This site poses a problem of mixed chemistry: acidic and basic side chains lie close to nonpolar ones, across helices and loops. A binder must cover the nonpolar surface while replacing the hydrogen bonds that polar groups make with water. The target is a nitroreductase family protein from Sporosarcina, possibly a single domain of it, and the binder is a nanobody. All structures and binding effects described here are computed, and none has been measured.

Target sequence: MVILGDYQAFDKDSIIKIHEEGFQAGYFDESLRDHLANAAINYYANKSAEDLKLELTRDVSLASMSLILLANEAGFETITMSGYDSKQLKATLNISERYLDVLLIAIGKGTTAGHKTVRHHVNKVLYKDKIL

Starting nanobody: QVQLQESGGGLVQAGGSLRLSCAASGTTISGRSMGWYRQAPGKEREFVATIYRVGVPDYADSVKGRFTISRDNAKNTVYLQMNSLKPEDTAVYYCAVIASYSDDPDYWGQGTQVTVSS

Backbone model:
Amino acid sequence: MVILGDYQAFDKDSIIKIHEEGFQAGYFDESLRDHLANAAINYYANKSAEDLKLELTRDVSLASMSLILLANEAGFETITMSGYDSKQLKATLNISERYLDVLLIAIGKGTTAGHKTVRHHVNKVLYKDKIL
Amino acid sequence: QVQLQESGGGLVQAGGSLRLSCAASGTTISGRSMGWYRQAPGKEREFVATIYRVGVPDYADSVKGRFTISRDNAKNTVYLQMNSLKPEDTAVYYCAVIASYSDDPDYWGQGTQVTVSS
Repeated sequence: MVILGDYQAFDKDSIIKIHEEGFQAGYFDESLRDHLANAAINYYANKSAEDLKLELTRDVSLASMSLILLANEAGFETITMSGYDSKQLKATLNISERYLDVLLIAIGKGTTAGHKTVRHHVNKVLYKDKIL
Repeated sequence: QVQLQESGGGLVQAGGSLRLSCAASGTTISGRSMGWYRQAPGKEREFVATIYRVGVPDYADSVKGRFTISRDNAKNTVYLQMNSLKPEDTAVYYCAVIASYSDDPDYWGQGTQVTVSS
């Protein structure tokens, strides 16, 4: 499973859209929607490219830890990997430069790696997390 | 009210270079992902390059290694440096604001003609 961060996540239009979706879902009223959206836009407005990449890496890593904890609670084992060749990985999986590849997570069951774990890792999760 | 104005197009011989500029008004580009598209006569508009907010570029295969997209947030301007130009690069080039959840850009410029003679 490849865990991806979207470089457009902090774009002004992306922030506006996600807060509109929260309003439509009933999570907050129109006034709170506008306040939270403007606060987020202002928070990111003066961030350097380096700082934005760090923010994205942190946010995706926190989400990844939640995934790992839930998988472990459900009886799966996990292995996290960050020592891969990023260019080769993106080329092999046809991953757009829009996305930051943050880490790989292998998820599986059983006492010996290489059987169900490998098949489960490849077939079930690869594209599910790129949209987060 | 968002307006994109391209400049720098013209006639150039094959193997030559041009630098396109895109000045934005009505919005700042610093919070946005920006791109270049092109359209040859009788063809569909096609992707050329994107530069994401964090400065990471992305290119169509046909222009990789020859074209360089860049941005200057202080001047609210995006650039496309086009080197080793070929007759098949002949097109109207459009600057665009890239939509975060769609393949289609939100805003387009008027376009600038690039003609590459052999």

Residues are numbered sequentially along each chain, not by an antibody scheme. Each round mutates the best design so far, initially the starting nanobody, and is compared with it.

Round 1 combines V54P in CDR2 with I98V in CDR3. V54 rests against target Y7, A49, L52 and K53, while I98 only grazes target Q8. The pair is computed to be unfavorable, and the variant cannot be placed reliably on the target. Proline may distort the loop at a largely nonpolar contact, although I98V could also contribute.

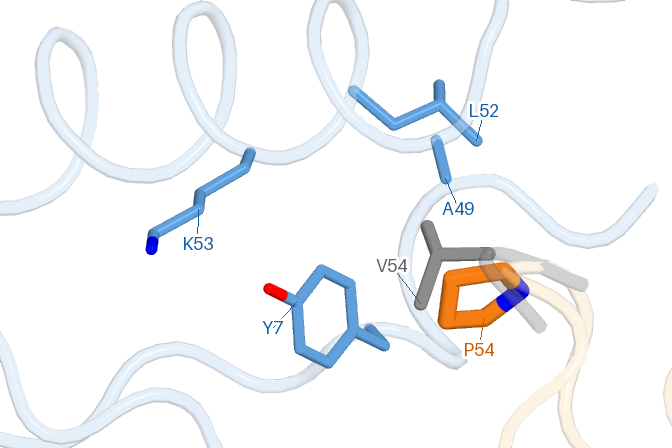
V54P is shown with target Y7, A49, L52 and K53, with the old side chain gray, the new one orange and target residues blue. These views use one predicted model apiece and draw its polar contacts as dashes; the text counts only contacts that most of the models share.

Round 2 makes two CDR2 mutations, Y52D and D58N. Y52 lies against target Y7, Q8, E97 and R98, and D58 hydrogen-bonds to target S96 and touches E97. The variant is inferior by the score, with no dependable binding geometry. It gives up both a broad aromatic surface and a charged hydrogen-bond acceptor, and this round cannot separate their effects.

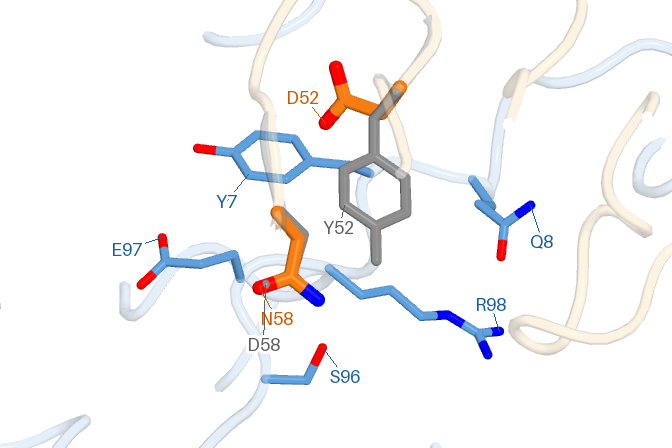
Y52D and D58N are laid onto the earlier design's pose, near target Y7, Q8, S96, E97 and R98.

In round 3, CDR1 receives G31H and S33K. G31 forms a backbone-to-backbone hydrogen bond with target K12, while S33 touches target Q8 and hydrogen-bonds to D11 through side chain and backbone. These mutations are predicted to destabilize the complex, and its arrangement becomes uncertain. Lysine may be too long to replace the serine hydroxyl at D11 despite its complementary charge, but histidine may share the cost.

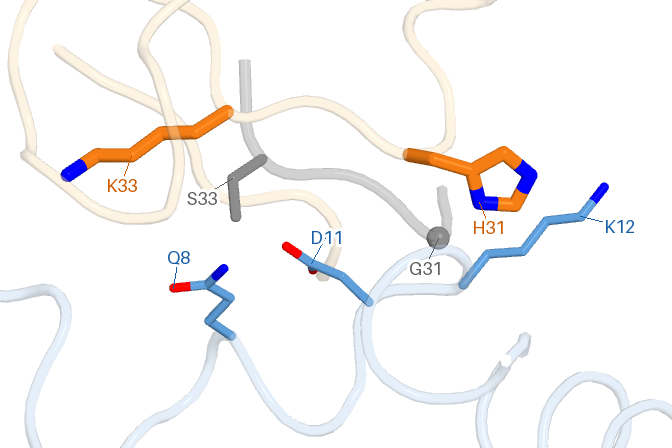
G31H and S33K are shown with target Q8, D11 and K12.

Round 4 pairs V54Y with D106E in CDR3. V54 occupies the patch around target Y7, A49 and L52, and D106 sits near the like charge of target D13. The result is computed to be unfavorable and yields no trustworthy model of the complex. Tyrosine may be too bulky for the valine's place, while glutamate preserves the potential repulsion from D13.

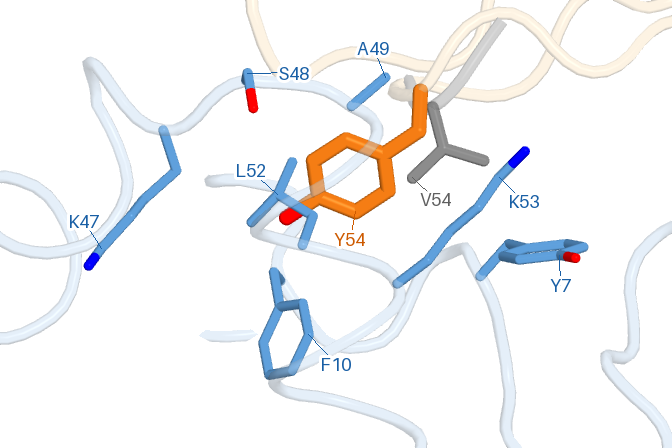
V54Y is laid onto the earlier design's pose, among target residues including Y7, F10, A49, L52 and K53.

Round 5 introduces R32K in CDR1 and Y52F. R32 forms a salt bridge with target D13 and lies near positively charged K12, and Y52 covers target Y7, Q8, E97 and R98. Although both mutations are conservative, the variant is inferior by the score and lacks a well-defined placement. The guanidinium group, the phenolic hydroxyl or both may matter beyond simple charge and ring shape.

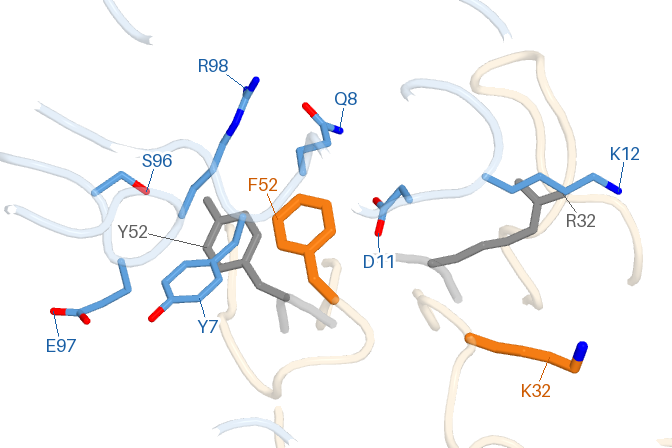
Y52F and R32K are shown with target residues including Y7, Q8, K12, E97 and R98.

Round 6 tests S30R, at a CDR1 position with no persistent target contact. The mutation is predicted to destabilize the complex, leaving the docking unresolved. The contacts do not explain this result.

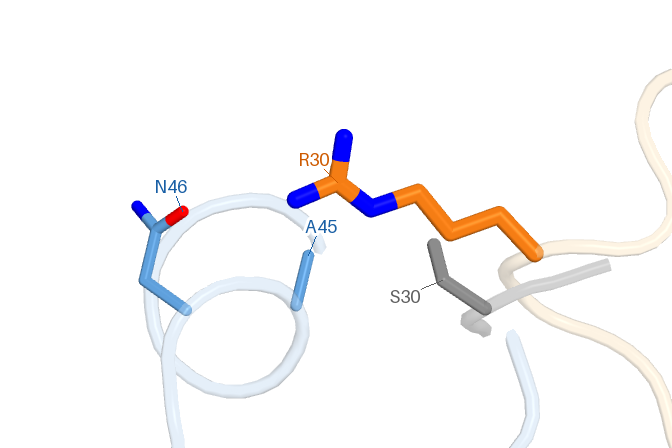
S30R is shown near target A45 and N46.

Round 7 applies Y52D alone, replacing the ring that meets target Y7, Q8, E97 and R98. It is computed to be unfavorable, and no reliable pose emerges. This mutation therefore carries a cost without D58N. Aspartate probably covers too little surface, and it brings negative charge close to E97.

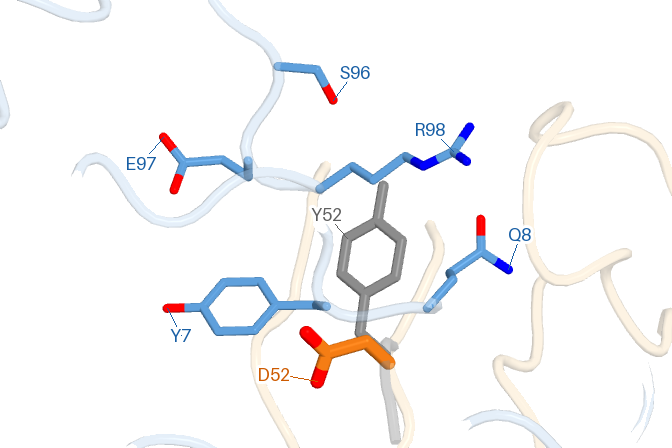
Y52D is laid onto the earlier design's pose, near target Y7, Q8, S96, E97 and R98.

In round 8, D58K reverses the charge of the residue that hydrogen-bonds to target S96 and touches E97. The variant is inferior by the score, and its position on the target is uncertain. Lysine might seem a natural partner for E97, but it cannot accept a hydrogen bond, and a short acceptor directed at S96 may be more useful here.

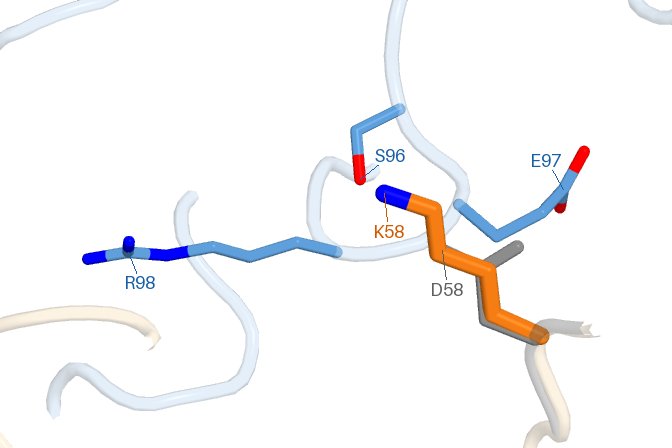
D58K is laid onto the earlier design's pose, beside target S96, E97 and R98.

Round 9 introduces Y101E in CDR3, where the tyrosine lies against target K17. This mutation is predicted to destabilize the complex, and no binding mode is modelled with confidence. An aromatic ring can cover the hydrocarbon portion of a lysine, which may be worth more than a possible solvent-exposed salt bridge. Nearby target D13 could also repel the glutamate.

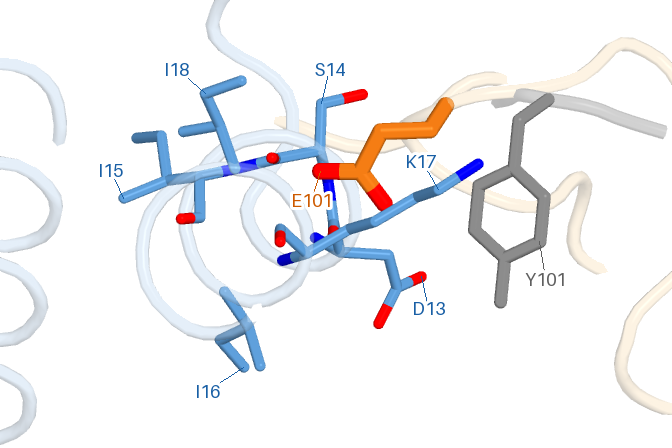
Y101E is laid onto the earlier design's pose, beside target D13 through I18, including K17.

Round 10 combines S33T with D103N in CDR3. S33 touches target Q8 and hydrogen-bonds to D11, whereas D103 has no consistent partner. The pair is computed to be favorable, and both mutations are carried forward. T33 retains the bonds to D11, and both T33 and N103 hydrogen-bond to Q8. Binder S100 gains hydrogen bonds to target D11 and D13 while losing its packing against S14. Binder R32 loses its salt bridge, and D106 is no longer close to D13. A fuller polar network is the likely benefit, though neither mutation can be credited alone.

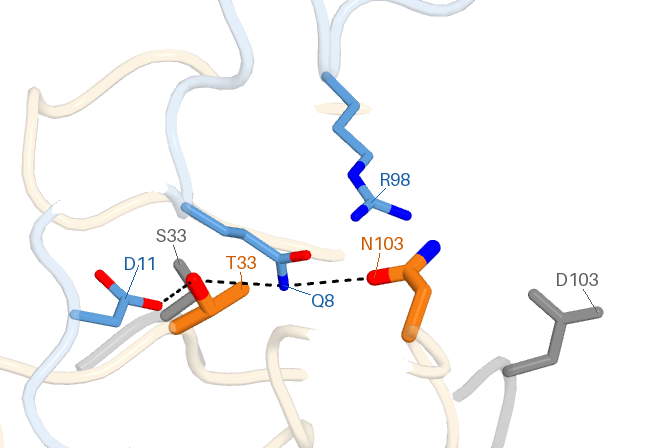
S33T and D103N are shown with target Q8, D11 and R98.

Round 11 makes P57A in CDR2, where the proline has only marginal contact with target E97. The variant is superior by the score and becomes the best design so far. Alanine hardly reaches E97 either, but its neighbors shift: binder Y52 and V56 gain packing against E97, and R53 against target F10. Y52 loses target Y7, and V54 loses K53. Removing the proline's backbone constraint may let the loop settle more comfortably.

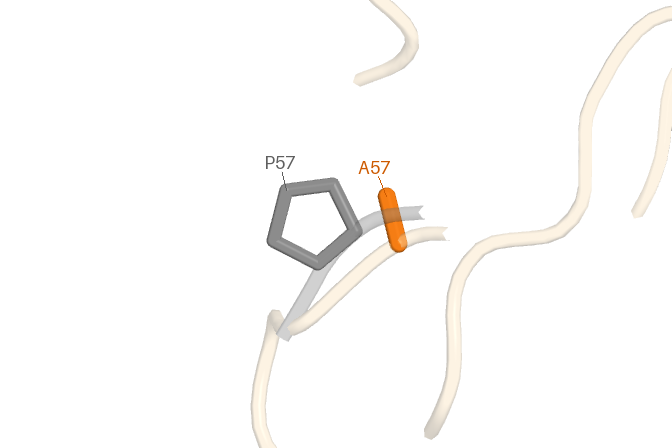
P57A is shown, with no target residue close enough to be drawn.

In round 12, I98T replaces a side chain that only brushes target Q8 and D13. The mutation is computed to be unfavorable. T98 makes a backbone hydrogen bond to Q8, binder R32 regains its salt bridge, and binder A99 meets target D13, but S100 loses its hydrogen bonds to D11 and D13. The isoleucine may support the CDR3 shape that positions S100, and the new contacts apparently do not compensate.

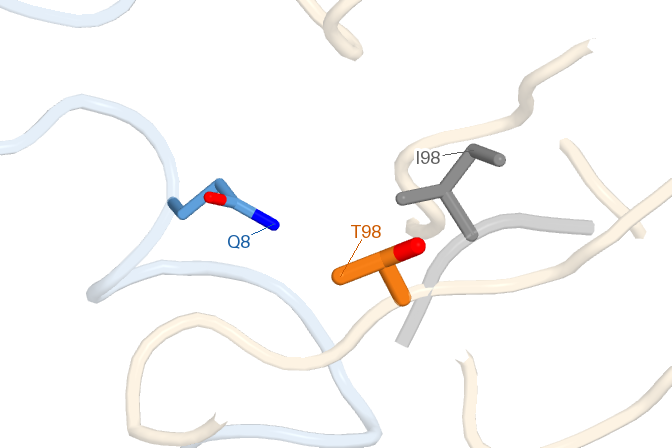
I98T is shown with target Q8.

Round 13 tests V54G, removing the side chain that contacts target Y7, A49 and L52. The variant is far inferior by the score and has no credible docked arrangement. Glycine probably leaves the nonpolar patch uncovered and loosens the loop. The proline and tyrosine variants, although each includes a second mutation, are consistent with a need for valine's particular size and shape.

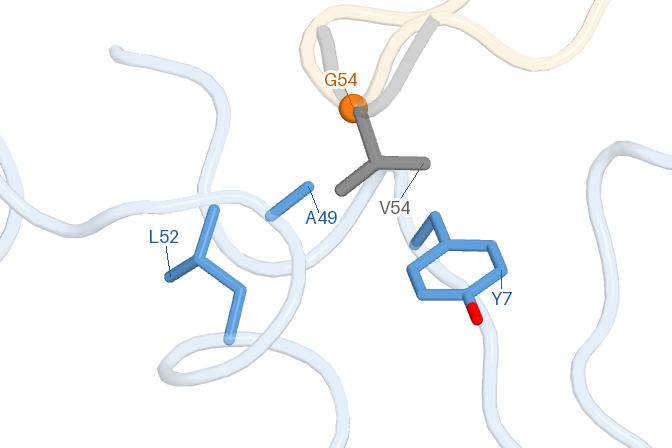
V54G is laid onto the earlier design's pose, facing target Y7, A49 and L52.

Round 14 combines G31L with V56L in CDR2. G31 offers only its backbone hydrogen bond to target K12, and V56 lies against target E97. The pair is predicted to stabilize the complex and joins S33T, P57A and D103N in the best design so far. L31 keeps the backbone bond and adds side-chain contact with K12 and target A45, while L56 meets target Y7 instead of E97. Binder R32 recovers its salt bridge with D13 and moves away from K12, though D106 again approaches D13. Added nonpolar burial plausibly helps, but the share of each leucine is unknown.

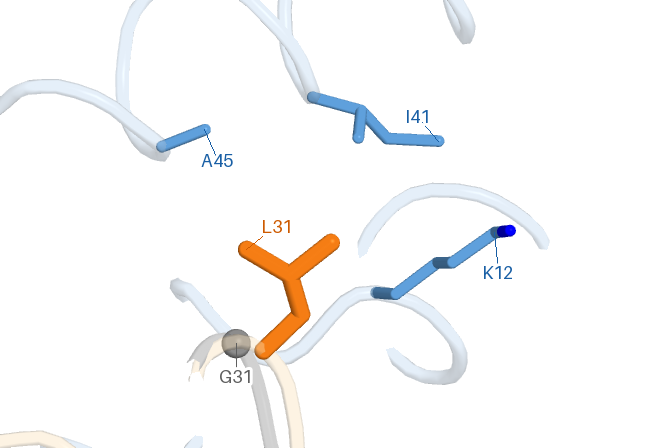
G31L is shown with target K12, I41 and A45.

Round 15 pairs L31E with I98T. L31 contacts target K12 and A45, and I98 lightly touches target Q8 and D13. The combination is computed to be unfavorable. E31 keeps the backbone bond to K12 but loses the leucine's packing and forms no salt bridge. T98 again bonds to Q8 through its backbone, and binder S100 again loses its hydrogen bonds to D13. Lost nonpolar contact may contribute, but I98T is already unfavorable alone in round 12, so the effect of L31E remains uncertain.

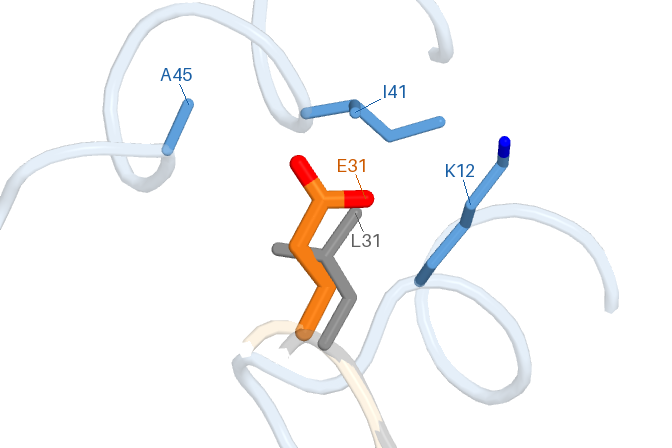
L31E is shown with target K12, I41 and A45.

Round 16 introduces S100E in CDR3. S100 touches target Q8, hydrogen-bonds to D11 and D13, and makes backbone bonds to D13 and R98. The mutation is predicted to destabilize the complex severely, and the variant cannot be positioned with confidence. The likely cause is that a small hydrogen-bond donor becomes a larger, negative group beside the target's aspartates.

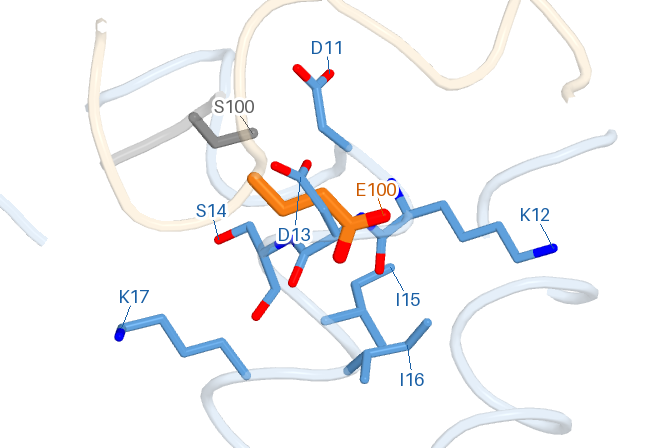
S100E is laid onto the earlier design's pose, beside target D11 through K17, including D13.

The best design overall comes from round 14 and carries G31L, S33T, V56L, P57A and D103N. It is far superior to the starting nanobody by the score, although its predicted interface is only moderately confident.

Final nanobody: QVQLQESGGGLVQAGGSLRLSCAASGTTISLRTMGWYRQAPGKEREFVATIYRVGLADYADSVKGRFTISRDNAKNTVYLQMNSLKPEDTAVYYCAVIASYSNDPDYWGQGTQVTVSS

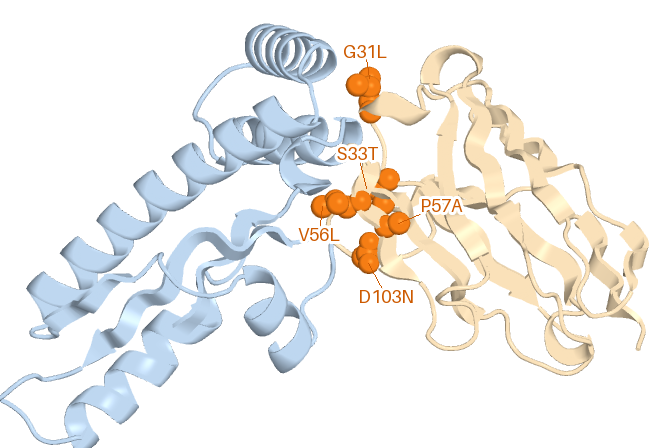
The whole final complex is shown with the target pale blue, the binder pale orange and side chains that differ from the start as orange spheres.

The predictions favor compact, neutral hydrogen-bonding groups facing target Q8, D11 and D13, as supplied by binder T33, S100 and N103, with R32 providing a salt bridge to D13. They favor aliphatic side chains on the nonpolar surface: V54 against target Y7, A49 and L52 and, as a pair, L56 against Y7 and L31 against K12 and A45. The target's S96–R98 loop appears to suit tyrosine at binder position 52 and aspartate at 58, with alanine preferred to proline at 57. Target K17 is better matched by binder Y101 than by glutamate. Binder R53 bonds to the backbone of target F10 and Y44, but is never varied.

The predictions argue against removing the valine side chain at binder position 54, replacing the rings at 52 and 101 with acids, and placing an acid at 100. They also disfavor lysine at 58 and, despite little direct contact there, arginine at 30 and threonine at 98. Opposite charge alone is a poor guide at this site, where the modelled gains accompany short hydrogen bonds, fitted nonpolar contacts and an adjustment of CDR2.